# Reviewing a nanobody interface on inorganic pyrophosphatase

The surface this nanobody covers on inorganic pyrophosphatase from Cyanobacteriota is a set of strands bordered by loops, where many charged side chains mingle with aromatic and aliphatic ones. In the starting model, CDR3 lay across the strands, while CDR1, CDR2 and part of the framework met the surrounding edges. The structures and binding effects described here all come from computation, and none was measured.

Target sequence: MDLSRLSPSPSSGLVNLLVEIPAGSRNKYRFSHSTGLMVLDRVLHSSIRYPFDYGFVPNTLAADGSPLDAMVIMAEPTYAGCLIRARPIGLLELKDNNVDDAKLLCVPDADPGQREIHSIRQIAPAQLEEVAEFFRTCRSFEGRSIEVSGWRDAGSVPALLDQCIQAAN

Starting nanobody: QVQLVESGGGLVQPGGSLRLSCVASGFTISDYPMNWFRQAPGKEREFVAGVRSYDGRTYYADSVKGRFTVSRDDAKNTVYLQMNSLKPEDTGVYYCKRVDSDPLFSLWGQGTQVTVSS

Numbering runs sequentially along each chain and follows no antibody scheme. Mutations always refer to the binder, and each trial was compared with its parent, the best design up to that point.

## 1. S101I

S101I, in CDR3, was a large predicted gain. The serine had hydrogen-bonded to target E20 and, through its backbone, to target Y54. Isoleucine gave up the first bond, kept the second, and packed against target Y54, G55 and D69. Covering this strand surface with a branched hydrocarbon was probably worth more than the small polar contact. The mutation was carried forward.

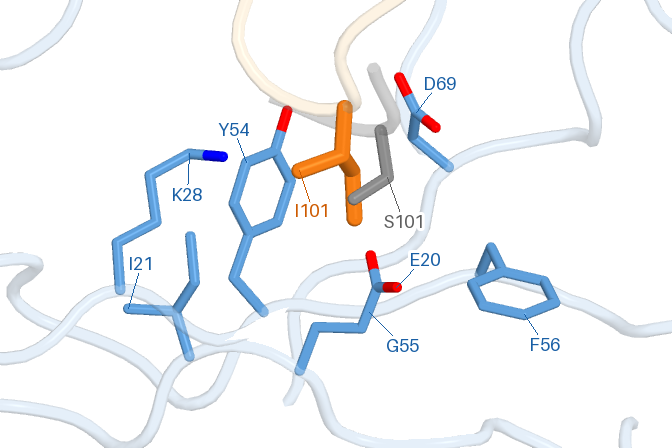
S101I is shown with the old side chain in gray, the new one in orange, and target residues, including E20, Y54, G55 and D69, in blue. These views use one predicted model apiece and draw its polar contacts as dashes; the discussion ignores those that don't recur across predictions.

## 2. N35S + Y59L

N35S + Y59L was computed to be favorable. In CDR1, the shorter serine kept asparagine's hydrogen bond to the backbone of target D64, though it no longer touched G65. In CDR2, leucine retained tyrosine's packing on target L61 and added A63. Smaller side chains may fit this target loop more comfortably, but neither mutation was tested alone. Both joined the parent, although the salt bridge from binder K97 to target D64 disappeared in this model.

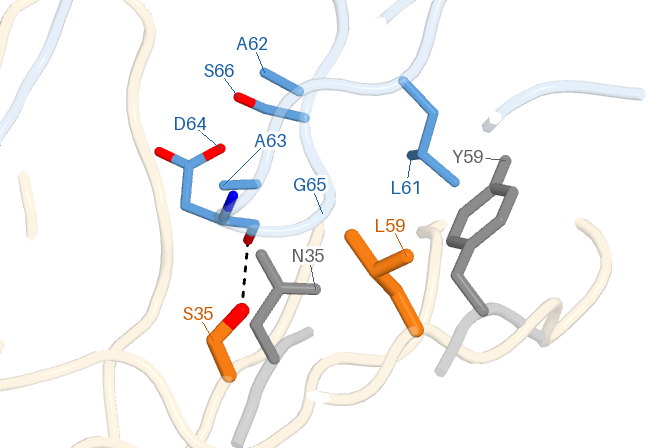
N35S and Y59L are shown beside the target loop from L61 to S66.

## 3. L104D

The CDR3 mutation L104D was predicted to be very harmful. Leucine had packed against target R139 and I146, whereas the aspartate variant could not be placed on the target with confidence, leaving no new contacts to interpret. A nearby arginine might seem to invite an acid, but the position more likely needs nonpolar bulk, and burying a carboxylate is costly. The parent was retained.

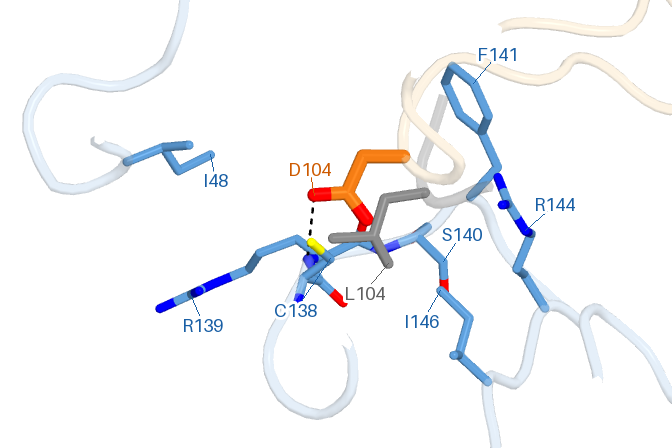
L104D is shown near target C138, R139, R144 and I146.

## 4. I101Y

I101Y brought a large predicted loss. Isoleucine had packed on target Y54, G55 and D69, with backbone hydrogen bonds to target Y54 and K103. Tyrosine lost all of these and lay against target E20, F56 and P67. The ring was probably too large for the space and disturbed the CDR3 backbone. Isoleucine stayed.

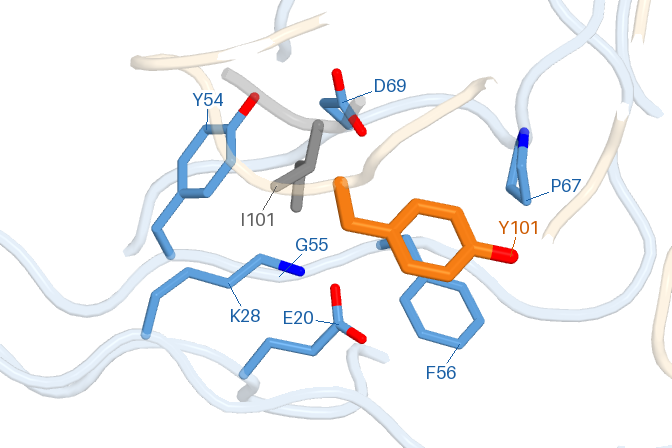
I101Y is shown among target E20, Y54, G55, F56, P67 and D69.

## 5. L59R + I101Y

Combining L59R with I101Y was also computed to be strongly unfavorable. Arginine still packed on target L61 but exchanged A63 for A167. Tyrosine again moved to target E20, F56 and P67 and lost the backbone bonds. Since I101Y alone had produced a large predicted loss, this trial said little about arginine beyond its failure to compensate. Neither was kept.

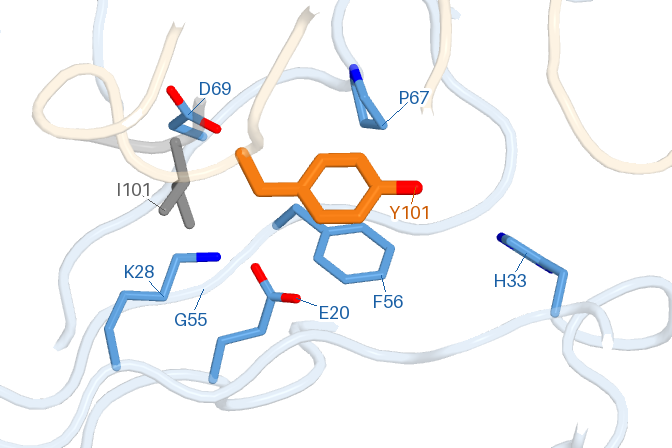
I101Y, from the L59R + I101Y pair, is shown near target E20, F56 and P67.

## 6. V99P

V99P, in CDR3, was predicted to be helpful. Valine had packed on target S66, and proline rested against target D64. Elsewhere, binder D31 gained contacts with target S32 and the backbone of S34. Proline restricts backbone rotation, so it may have held CDR3 in a suitable shape, although the contacts alone did not establish that. It entered the parent.

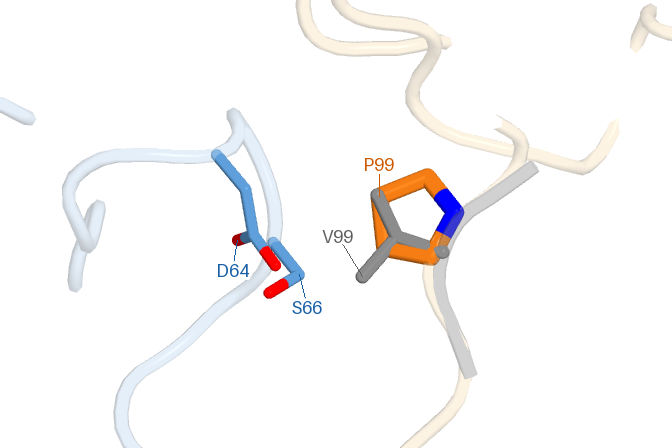
V99P is shown next to target D64 and S66.

## 7. D102F

D102F gave a predicted loss. This CDR3 aspartate had formed a hydrogen bond with target Y50 and a salt bridge with R139. Phenylalanine could make neither, though it packed widely on target K28, I48, Y50, F134 and C138. Broader nonpolar contact apparently did not repay the loss of well-matched polar partners, and aspartate remained.

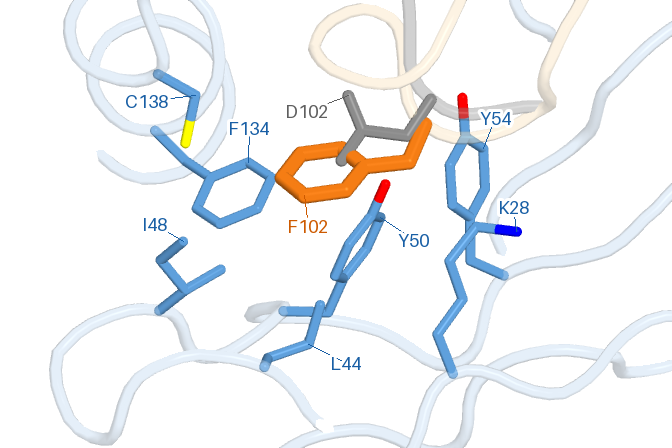
D102F is shown among target K28, I48, Y50, F134 and C138.

## 8. D31Y

In CDR1, D31Y was computed to be unfavorable. Aspartate had hydrogen-bonded to target S32 and S34 and to the backbone of H33 and S34. Tyrosine only grazed target R30 and S34. This edge offers hydroxyl and backbone groups, which probably suit a compact polar side chain better than a long ring. The mutation was dropped.

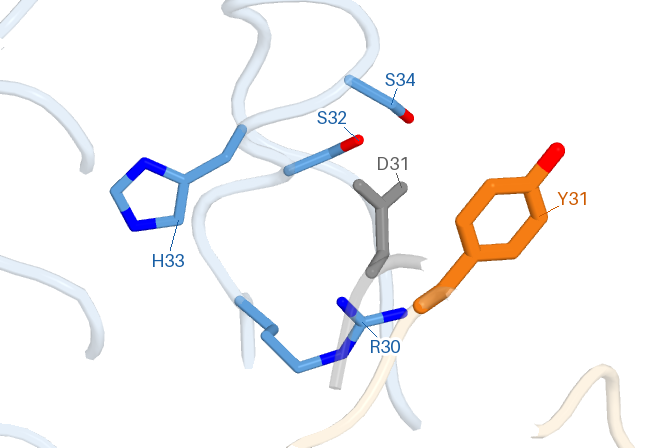
D31Y is shown beside target R30, S32, H33 and S34.

## 9. P99H + I101K

P99H + I101K was predicted to be harmful. Histidine replaced proline's packing with hydrogen bonds to target D64 and S66. Lysine kept both backbone bonds at position 101 and added salt bridges to target E20 and D69, while binder D31 lost some of its contacts. The cost of stripping water from the new polar groups, or of freeing the backbone, may have outweighed the added bonds. The two effects could not be separated, and the parent stood.

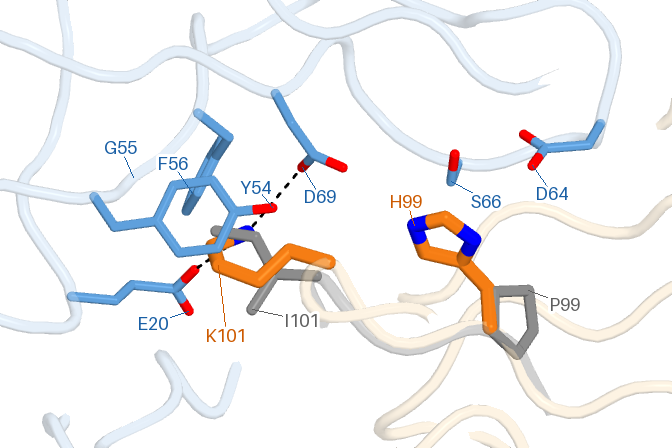
P99H and I101K are shown with target E20, Y54, D64, S66 and D69.

## 10. D31S + S106G

A large predicted loss followed D31S + S106G. Serine at 31 lost the hydrogen bonds to target S32 through S34 and merely brushed R30. In CDR3, glycine turned a faint contact with target R144 into a backbone hydrogen bond, while the bridge from binder K97 to target D64, present again in the parent, was lost. Serine may have been too short and glycine too flexible, but their shares were unknown. Both were discarded.

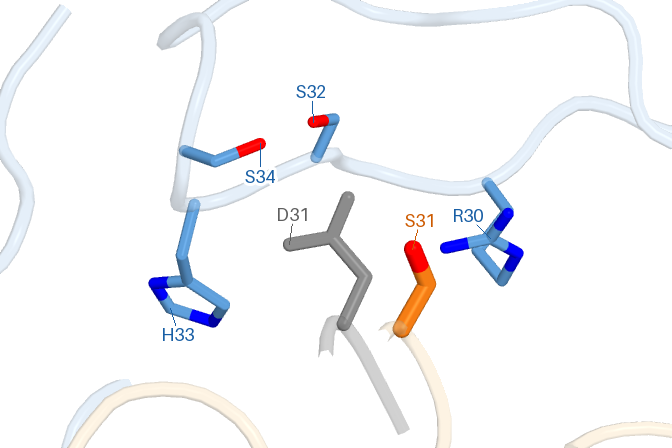
D31S, from the D31S + S106G pair, is shown near target R30, S32, H33 and S34.

## 11. L104W

L104W was predicted to be harmless, with no clear gain. Tryptophan kept the backbone hydrogen bond to target R144 and exchanged leucine's packing on R139 for F134, F135 and C138. Binder D102 lost its salt bridge to target R139, which may have offset the new packing. Together with L104D, this suggested that hydrophobic character mattered more here than exact size. Leucine was retained.

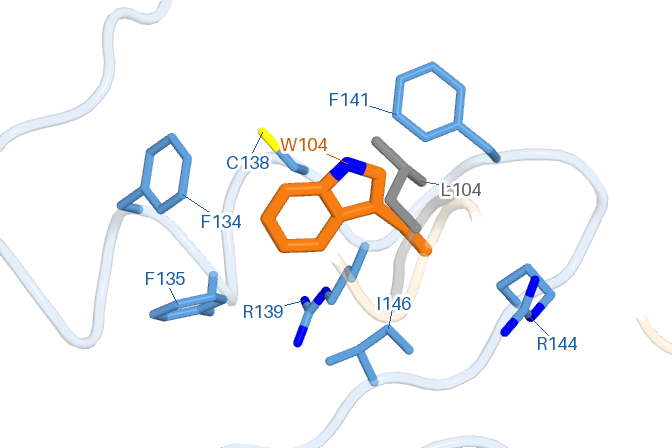
L104W is shown among target F134, F135, C138, R139 and R144.

## 12. R57K + S106N

R57K + S106N produced a predicted gain. In CDR2, lysine kept arginine's contact with target A168 and its hydrogen bond to the backbone of N169, lost the bond to A167, and added packing on L61. Asparagine at 106 hydrogen-bonded to target D96, where serine had only skimmed R144. Nearby, binder P103 traded target D96 for L94, and binder L104 gained target S140 and I146. The longer amide may have helped seat CDR3, but the credit belonged to the pair, and both were carried forward.

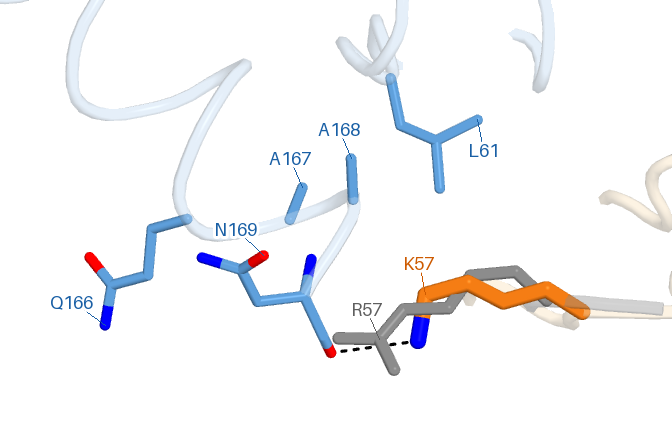
R57K, from the R57K + S106N pair, is shown beside target L61, A167, A168 and N169.

## 13. S35T + K97Y

S35T + K97Y was computed to be unfavorable. Threonine preserved the hydrogen bond to the backbone of target D64, while tyrosine, at the base of CDR3, replaced lysine's salt bridge to D64 with packing. Binder L59, P103 and L104 each lost a contact too. Removing the charge pair was a plausible cause, though an uncertain one, since trial 2 had improved while losing that bridge. The parent was unchanged.

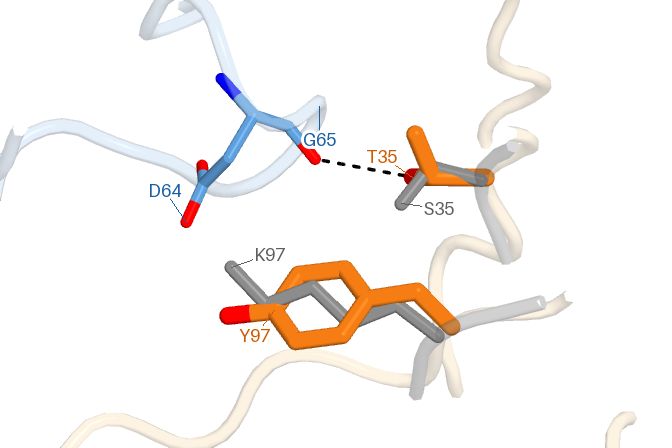
S35T and K97Y are shown near target D64 and G65.

## 14. D31N

D31N was computed to be essentially neutral. Asparagine lost the contacts with target S32, but still hydrogen-bonded to S34 and added a backbone bond to R30. Set against the tyrosine and serine variants, this suggested that reaching S34 with a compact polar group mattered more than negative charge. Aspartate stayed in the parent.

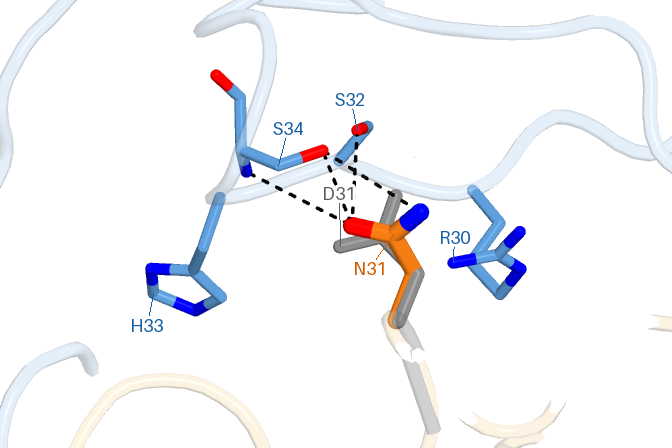
D31N is shown alongside target R30, S32, H33 and S34.

## 15. S35T + R52I

The pair S35T + R52I was predicted to be harmful. This time threonine lost the hydrogen bond to target D64 and made only faint contact. In CDR2, isoleucine packed on target L61 and G65, which arginine had touched lightly, but binder P33 and F47 lost packing on the same loop. Two β-branched side chains may have crowded it. S35T had now appeared in two unfavorable pairs without being tested alone, and neither mutation was adopted.

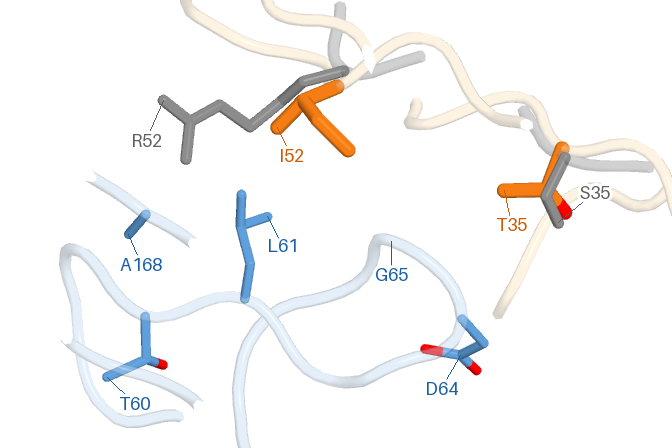
S35T and R52I are shown around target T60, L61, D64 and G65.

## 16. P33K + I101L

P33K + I101L resulted in a predicted loss. In CDR1, lysine packed on target S66 and P67, where proline had covered G65 and S66. Leucine preserved isoleucine's contacts and added target E20 and I21. Meanwhile, binder L59 lost target L61 and A63, and binder P99 lost target D64. The lost packing clustered on the loop beside position 33, hinting at the lysine, although leucine could not be cleared. Both were set aside.

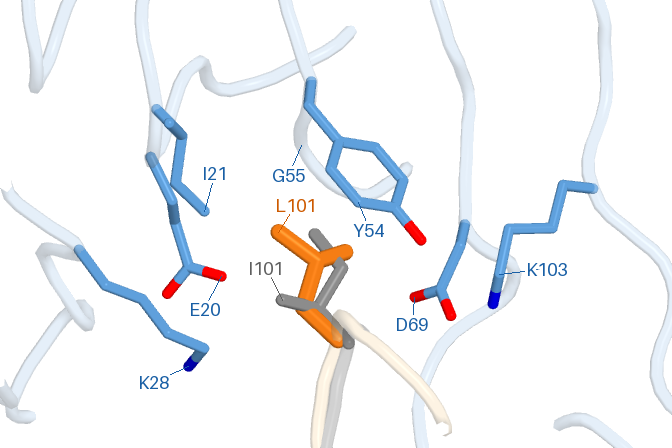
I101L, from the P33K + I101L pair, is shown among target E20, I21, Y54, G55 and D69.

## The final design

The best design came from trial 12 and carried N35S + R57K + Y59L + V99P + S101I + S106N. It represented a large predicted gain over the start, with a confidently modelled interface.

Final nanobody: QVQLVESGGGLVQPGGSLRLSCVASGFTISDYPMSWFRQAPGKEREFVAGVRSYDGKTLYADSVKGRFTVSRDDAKNTVYLQMNSLKPEDTGVYYCKRPDIDPLFNLWGQGTQVTVSS

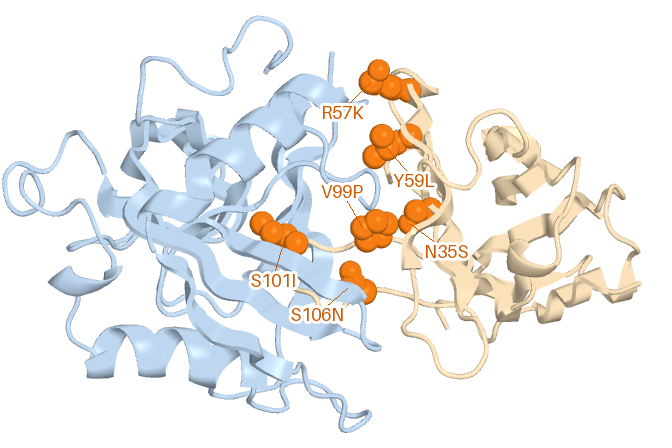
The final complex is shown with the target in pale blue, the binder in pale orange, and side chains that differ from the start as orange spheres.

## What this target wants

The predictions favored a CDR3 that alternated nonpolar packing with specific polar contacts. Binder position 101 did best with isoleucine against target Y54, G55 and D69, with its backbone bonds intact. Position 102 preferred aspartate facing target Y50 and R139, and position 104 accepted hydrophobic leucine or tryptophan. Proline was favored at 99. Binder D100, P103 and F105 also lay in the interface but were never varied.

At the edges, the predictions favored aspartate or asparagine at binder position 31, within reach of target S34. The target loop from L61 to S66 was best served by binder P33, S35, L59 and K97, and the binder's K57 and N106 reached target N169 and D96, although the evidence for all six came from paired mutations.

The clearest choices to avoid were tyrosine at 101 and aspartate at 104, followed by phenylalanine at 102 and tyrosine at 31. Extra packing or new salt bridges did not ensure a predicted gain when existing contacts were lost along the way.